Mutating a minibinder against a Prevotellaceae single-stranded DNA-binding protein

The starting design is a 73-residue minibinder with three helices. It lays its first helix across the β-strands of its target, a single-stranded DNA-binding protein from Prevotellaceae.

Target sequence: MLIGNVGQEPEIKYVDQGVAVARIRLATTERGYTLQNGTQVPDHTDWHNVILWRRLAEIVEKYVHKGDKLYIEGRIRYTTYDDKQGQRRYATEIWADNMEMLSPKSENGLSSTATE

Starting binder: SLEEEKRERDDFMAFLYMLVMEGDEEAARLLRRVVRLARRWDREGSEEARREIARLGREMGKKRNVPFFKYFQ

The predicted pose of the binder on its target:
Amino acid sequence: MLIGNVGQEPEIKYVDQGVAVARIRLATTERGYTLQNGTQVPDHTDWHNVILWRRLAEIVEKYVHKGDKLYIEGRIRYTTYDDKQGQRRYATEIWADNMEMLSPKSENGLSSTATE
Amino acid sequence: SLEEEKRERDDFMAFLYMLVMEGDEEAARLLRRVVRLARRWDREGSEEARREIARLGREMGKKRNVPFFKYFQ
Repeated sequence: MLIGNVGQEPEIKYVDQGVAVARIRLATTERGYTLQNGTQVPDHTDWHNVILWRRLAEIVEKYVHKGDKLYIEGRIRYTTYDDKQGQRRYATEIWADNMEMLSPKSENGLSSTATE
Repeated sequence: SLEEEKRERDDFMAFLYMLVMEGDEEAARLLRRVVRLARRWDREGSEEARREIARLGREMGKKRNVPFFKYFQ
């Protein structure tokens, strides 16, 4: 499982009638800290390619935007392959089985209109 | 085993999805075929669909240097 923020607008493609595929760039950030000698260790961000299809891809298309916080369950897949230009590429992908939106907006701030 | 072969099929499909997202139109056409074959395999137990998926996986694997279906005989 993975929890992170969407780093850019999701990419959506339809491969066949009713068969959508989506890719999300998901950022997970390890917070930085300060060493005892005063040296600062910066935040570290890892990027993950999350592949979703069919129902999940359609949900992504409609509801998921850059900056959203998501929970992803799926299978991690490492692939080493040659691209069309003959370059050796390394890909790490998560094939999502489930997705939940965790923290879309502050309820007492920007999304509220009059409740407070 | 059958479950392992279906997992390999799913890995092959995931690879094709990745290529589709990179704009590979051949991968998109191939993925469409593989999805339809996978439904026949799952719905009907079609041995022909299973073998064709494996063949396509090996062919793509040679083209892109990825060992799909390496452990199946």

Helix 1 covers the target's V21, I51, W53, Y81 and W95. Helix 2 meets the target's V15 and D16, while the end of helix 3 and the following loop lie beside its Y81 and D82. All structures and binding effects here are computed, and only experiments could confirm them. Every mutation is in the binder, and each mutant is built on and compared with the incumbent, the best design so far.

The first mutant is M21F+R64Y. M21 rests on the target's E11, K13, V21 and R23, and R64 hydrogen-bonds to the backbone of its D82. The predicted effect on binding is neutral, so the starting design stays. F21 adds the target's A22 and Y64 leans on its Y81 and K84, but the binder's E22 loses a hydrogen bond to that Y81. Gains and losses may cancel.

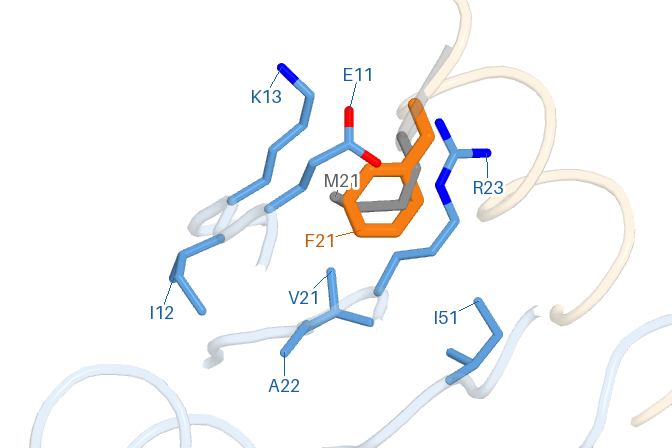
M21F beside the target's E11, K13, V21 and R23, with the old side chain gray, the new one orange and target residues blue. These views use one predicted model apiece and draw its polar contacts as dashes; the text counts only contacts that most of the models share.

In A14H+M21F+V66I, the M21 change is joined by replacements for A14, which touches the target's W95, and V66, which touches its Y81. Relative to the incumbent, the modelled association is essentially unaltered. H14 reaches the target's I51 and R77 and hydrogen-bonds to its E93, while I66 keeps valine's partner. These extra contacts bring no evident benefit.

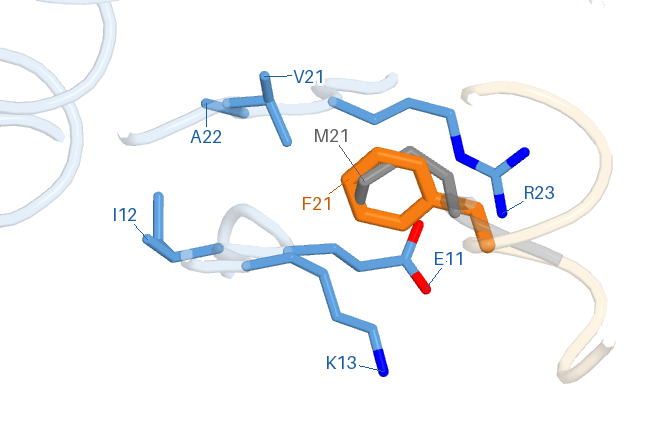
M21F with the target's K13, V21, A22 and R23.

D10E+R64H changes D10, which only grazes the target's W95, and R64, bonded to its D82. With these mutations, the complex is expected to be as stable as before. The longer E10 forms a salt bridge with the target's R75. H64 keeps the backbone bonds, as is reasonable for a pairing that relies largely on main-chain atoms.

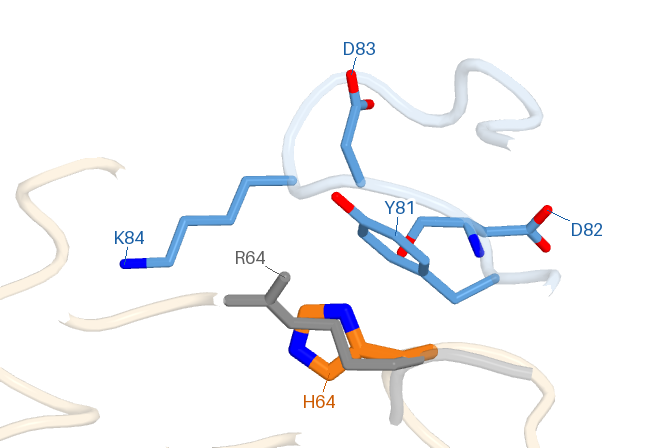
R64H beside the target's Y81, D82 and K84.

A14H+Y17A enlarges the residue on the target's W95 and trims Y17, which spans its V21, I51 and W53. The pair is predicted to make the binder bind better, and becomes the incumbent. H14 stays on W95, A17 keeps only the target's V21, and binder positions 20 and 21 gain backbone-involving hydrogen bonds with the target's K13 and R23. Removing the tyrosine may let the helix settle closer, although neither mutation is tested alone.

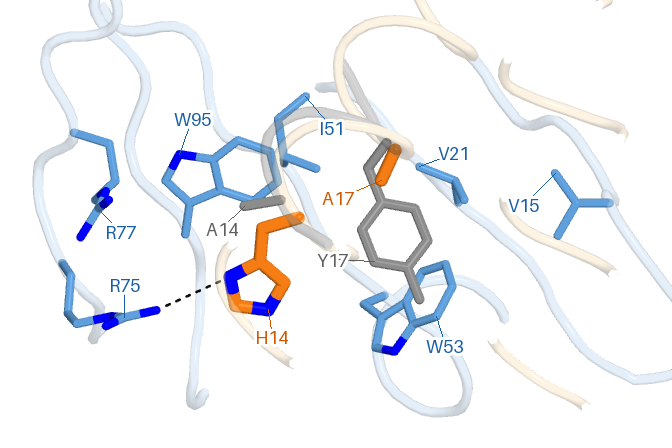
Y17A and A14H with the target's V21, I51, W53 and W95.

M13L+R36K alters M13, on the target's W53, and R36, which forms a salt bridge with its D16. The computed effect is neutral, and neither mutation is kept. L13 offers the tryptophan a similar nonpolar surface, whereas K36 scarcely reaches D16. That salt bridge appears dispensable in this setting.

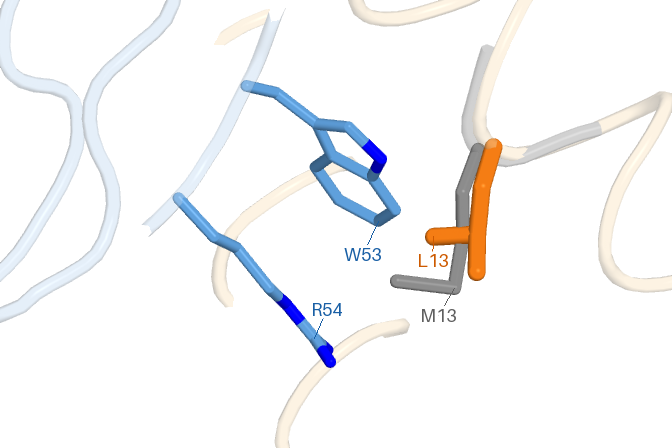
M13L near the target's W53 and R54.

Next comes M21F+R64Y+V66I. M21 lies in the target's patch of E11, K13, V21, A22 and R23, R64 pairs with its D82 backbone, and V66 touches its Y81. The predicted association strengthens greatly, and all three mutations are carried forward. F21 covers the same patch, Y64 adds packing on the target's Y81 and K84, I66 stays on Y81, and the binder's N65 hydrogen-bonds to the target's D82. Flat rings plausibly suit these surfaces, since lysine and arginine offer long nonpolar stems. Each mutation appeared earlier in a neutral mutant, so the gain seems to need the full combination, the A14H+Y17A background, or both.

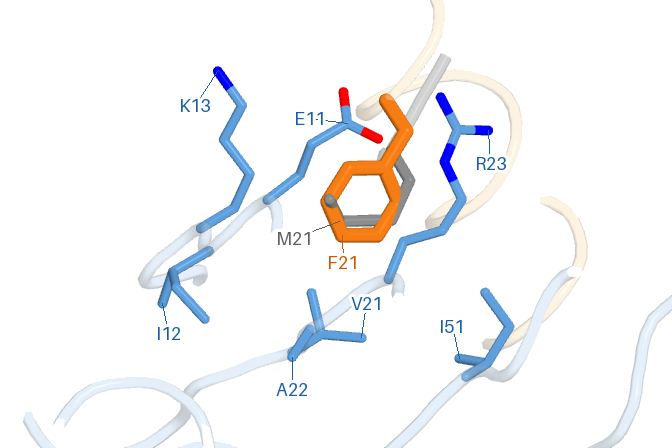
M21F amid the target's E11, K13, V21, A22 and R23.

F21M+Y64R restores the original residues at the target's V21 patch and beside its Y81 and K84. The complex is expected to be far less stable, and the incumbent stands. M21 loses the target's A22, and R64 bonds to its D82 backbone without the tyrosine's packing. Because I66 remains, it cannot explain the earlier gain alone: at least one of the rings matters.

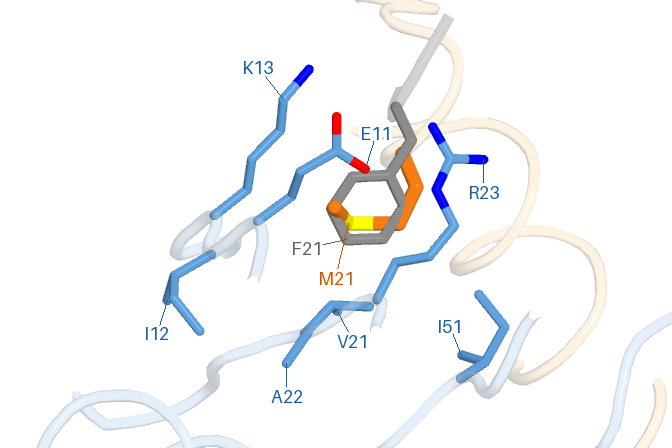
F21M with the target's K13, V21, A22 and R23.

E4L+K62R+F68E+Y71H changes four residues that have no lasting contact with the target. The resulting binder is predicted to bind better and becomes the incumbent. The new residues make no lasting contact either, so the interface does not explain the gain. An effect on the binder's own fold is possible.

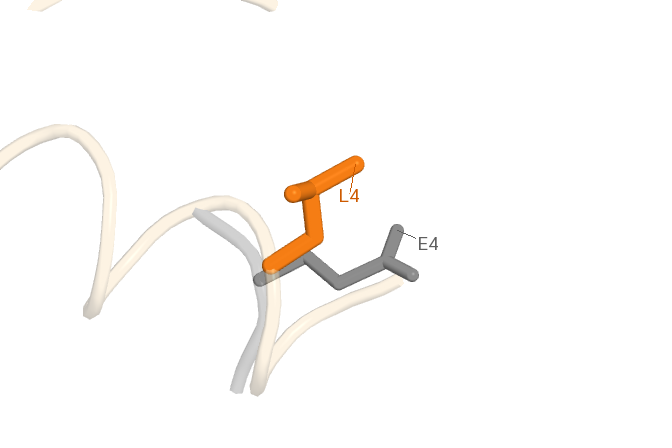
E4L, with no target residue close enough to be drawn.

F15Y+A17V+F21L alters F15 on the target's Y81, A17, now on its W53, and F21 in its V21 patch. The predicted effect is strongly unfavorable, and the mutant is discarded. Y15 moves to the target's T79, V17 touches its V21, W53 and W95, and L21 gains its I51 but loses E11, K13 and A22. Branched valine may crowd the helix, while leucine seems to cover less of the patch than a ring.

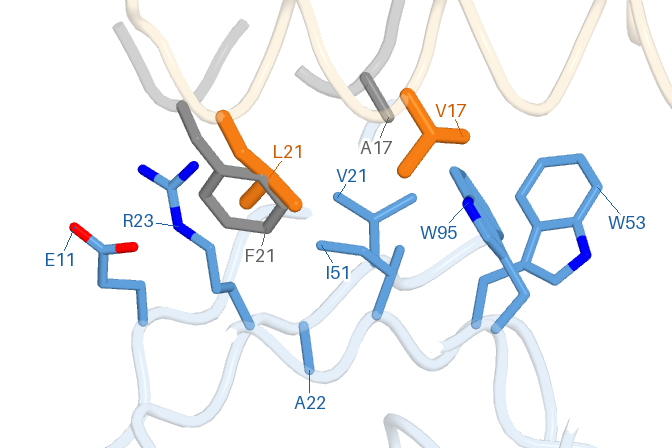
F21L and A17V with the target's V21, R23, I51 and W53.

Now consider H14R+F21M+I66V+P67S. In the incumbent, H14 lies against the target's I51, W53 and W95 and hydrogen-bonds to W53. F21 fills its patch, I66 touches the target's Y81, and P67 has no steady partner. The modelled association weakens sharply. R14 gives up I51 and W53, forming a salt bridge with the target's D97 but approaching its like-charged R75. M21 loses the target's A22, and V66 only brushes its Y81. New hydrogen bonds from S67 to the target's T80 apparently cannot repay the lost packing.

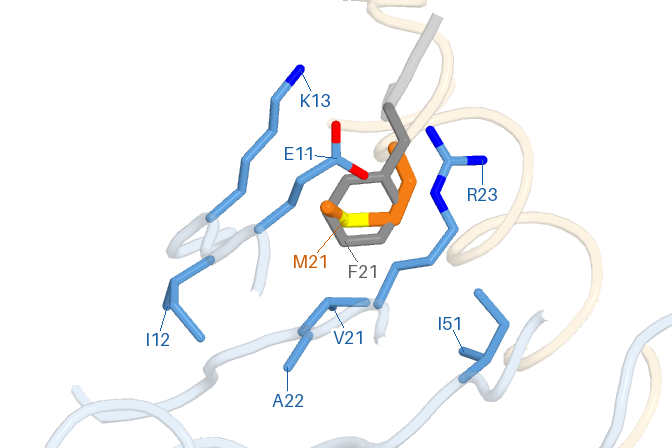
F21M against the target's E11, K13, V21 and R23.

F15L+E22R+L31F+V35L involves both of the first two helices. F15 rests on the target's Y81, E22 pairs with its R23, L31 touches its V15 and W53, and V35 touches its V15 and V19. The complex is predicted to be much less stable. L15 leaves Y81 for the target's W95, F31 adds its V21, and L35 loses its V15. R22 bonds to the target's Y81 and E93 but faces the positive R23. Repulsion and disturbed packing could both contribute.

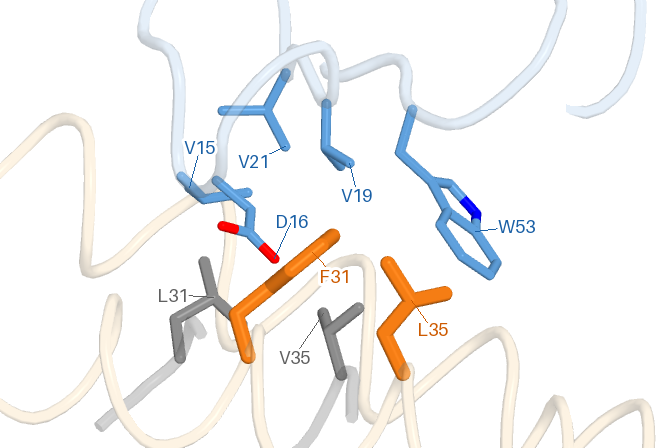
L31F and V35L near the target's V15, V19, V21 and W53.

H14L+D24Y+Y64R replaces the histidine bonded to the target's W53, the aspartate paired with its K84, and the tyrosine on its Y81 and K84. The binder is expected to bind worse, so the incumbent remains. L14 keeps the target's I51 and W95 and adds R77, but its side chain cannot hydrogen-bond. Y24 trades the salt bridge for packing and a bond to the K84 backbone, and R64 again lacks the ring's contacts. Any of these changes could be responsible.

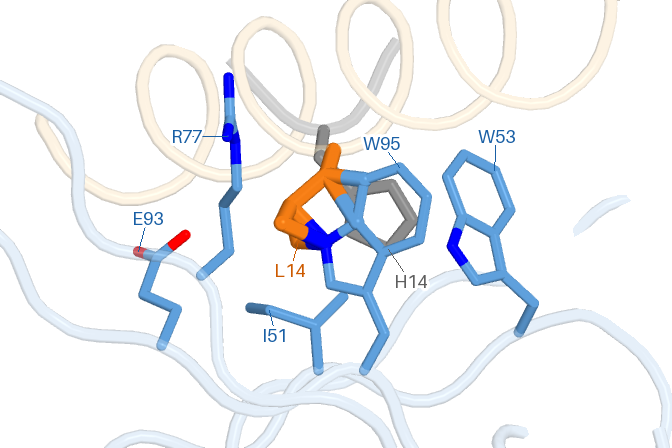
H14L with the target's I51, W53, R77 and W95.

A17L+I66T changes the alanine on the target's W53 and the isoleucine on its Y81. The computed effect on binding is unfavorable. L17 adds the target's V21, while the smaller, polar T66 hardly meets Y81, and the binder's Y64 slips off the target's K84. The loop may have lost nonpolar support, and extra bulk at position 17 again accompanies a setback.

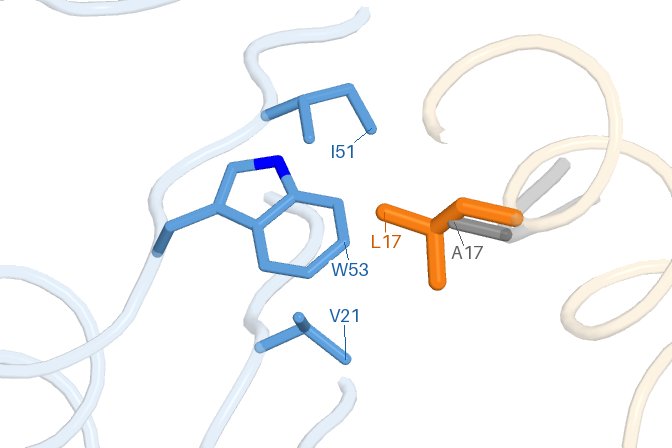
A17L beside the target's V21, I51 and W53.

In F21M+R32K, the outgoing residues are the ring in the target's V21 patch and an arginine that touches its D16 and hydrogen-bonds to its V15 backbone. The predicted association weakens. M21 no longer reaches the target's E11, and K32 keeps D16 but loses the hydrogen bond. Thus even chemically modest substitutions can give up contacts, though their costs cannot be separated here.

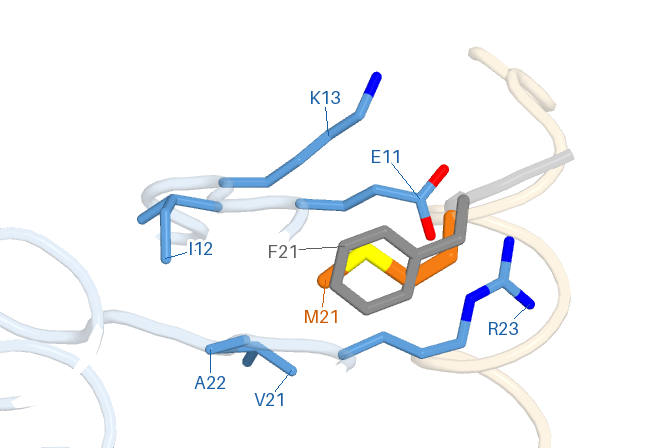
F21M near the target's K13, V21, A22 and R23.

D10E+H14R+F21M alters D10 at the edge of the target's W95, H14 against its I51, W53 and W95, and F21 in its patch. The complex is expected to be far less stable. E10 hydrogen-bonds to the target's W53, M21 retains the ring's partners, and R14 again sits by the target's D97 and R75. Both mutants combining H14R with F21M fare worse than F21M+R32K, which suggests that arginine is a poor substitute for the compact histidine.

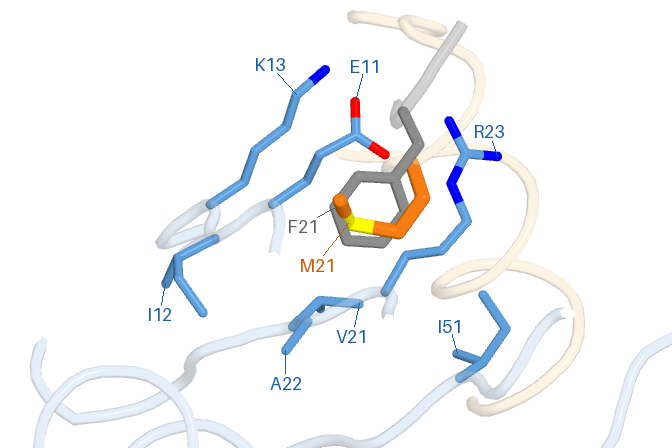
F21M with the target's E11, K13, V21, A22 and R23.

F21Y+Y64L+I66M adds a hydroxyl to the ring in the target's V21 patch and replaces Y64 and I66, both on its Y81. The binder is predicted to bind much worse. Y21 hydrogen-bonds to the target's backbone at E11, V21 and R23, and M66 still touches Y81. However, L64 loses the packing on Y81 and K84, and the binder's N65 lets go of the target's D82. The loosened loop may be to blame, or the cost of burying a hydroxyl.

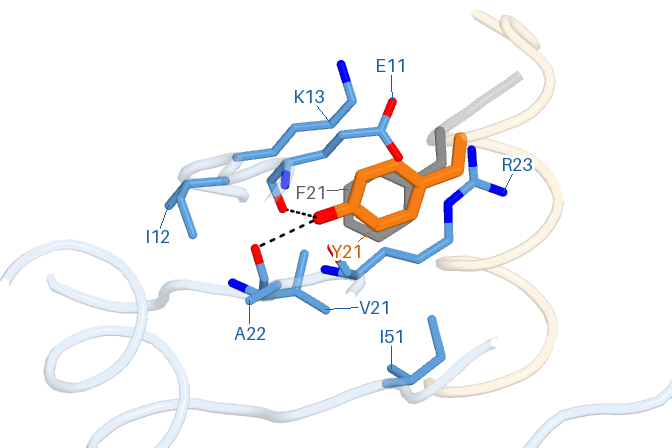
F21Y among the target's E11, V21, R23 and I51.

E22R+L31K+V35I changes the partner of the target's R23 and the two helix 2 residues that cover its V15, V19 and W53. The predicted effect is strongly unfavorable. No reliable bound arrangement emerges, so new contacts cannot be assigned. Putting lysine against a nonpolar surface and arginine opposite another arginine are both plausible causes.

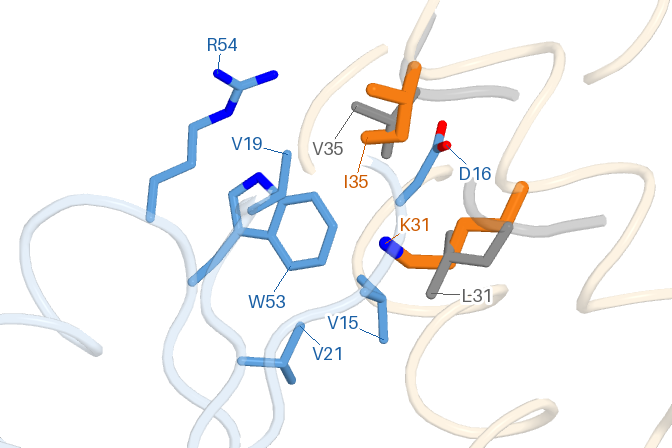
L31K and V35I with the target's V15, V19 and W53.

F15M+E22D+L31F+Y64F replaces F15 and Y64 on the target's Y81, E22 opposite its R23, and L31 on its V15 and W53. The modelled association is much weaker, and the binder shifts on the target. M15 and F31 touch more residues, but the shorter D22 turns from R23 to Y81, and F64 keeps only the backbone pairing with the target's D82. The binder's H14 also loses its bond to W53. With the whole arrangement moved, no single mutation can be blamed.

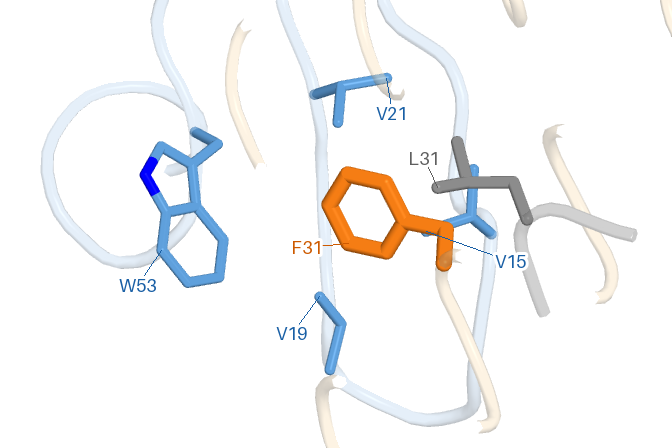
L31F beside the target's V15, V19, V21 and W53.

The best design overall is therefore the one completed by E4L+K62R+F68E+Y71H, which also carries A14H+Y17A and M21F+R64Y+V66I. It is predicted to bind far better than the starting design, and its interface is modelled with confidence.

Final binder: SLELEKRERDDFMHFLAMLVFEGDEEAARLLRRVVRLARRWDREGSEEARREIARLGREMGRKYNIPEFKHFQ

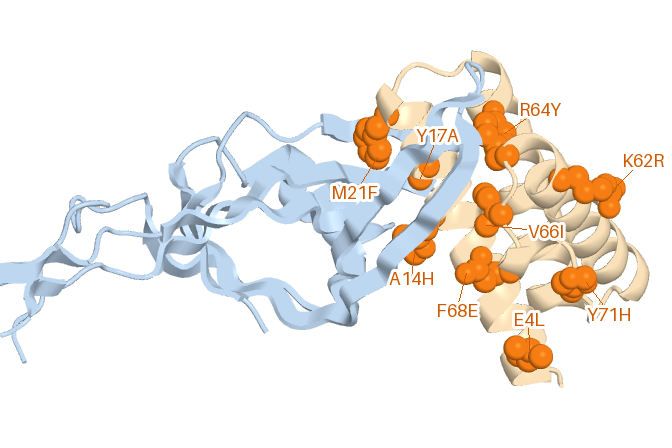
The final complex, with the target pale blue, the binder pale orange and side chains that differ from the start as orange spheres.

For this target, the predictions favor histidine at binder position 14, against the target's I51, W53 and W95, with a small alanine nearby at 17. They favor phenylalanine at 21, over the target's V21 and the neighboring K13 and R23. Around the target's Y81 they favor phenylalanine at 15, tyrosine at 64 and isoleucine at 66. Helix 2 does well with leucine at 31 and valine at 35 over the target's V15, and with arginines toward its D16. Acidic residues at 22 and 24 complement the target's R23 and K84.

The predictions disfavor mutants with arginine at 14 or 22, more bulk at 17, lysine or phenylalanine at 31, or replacements for F21 and Y64. Since mutations always came in groups, these preferences are inferences about combinations. Across them, close-fitting rings and nonpolar side chains appear to count for more than added hydrogen bonds or salt bridges.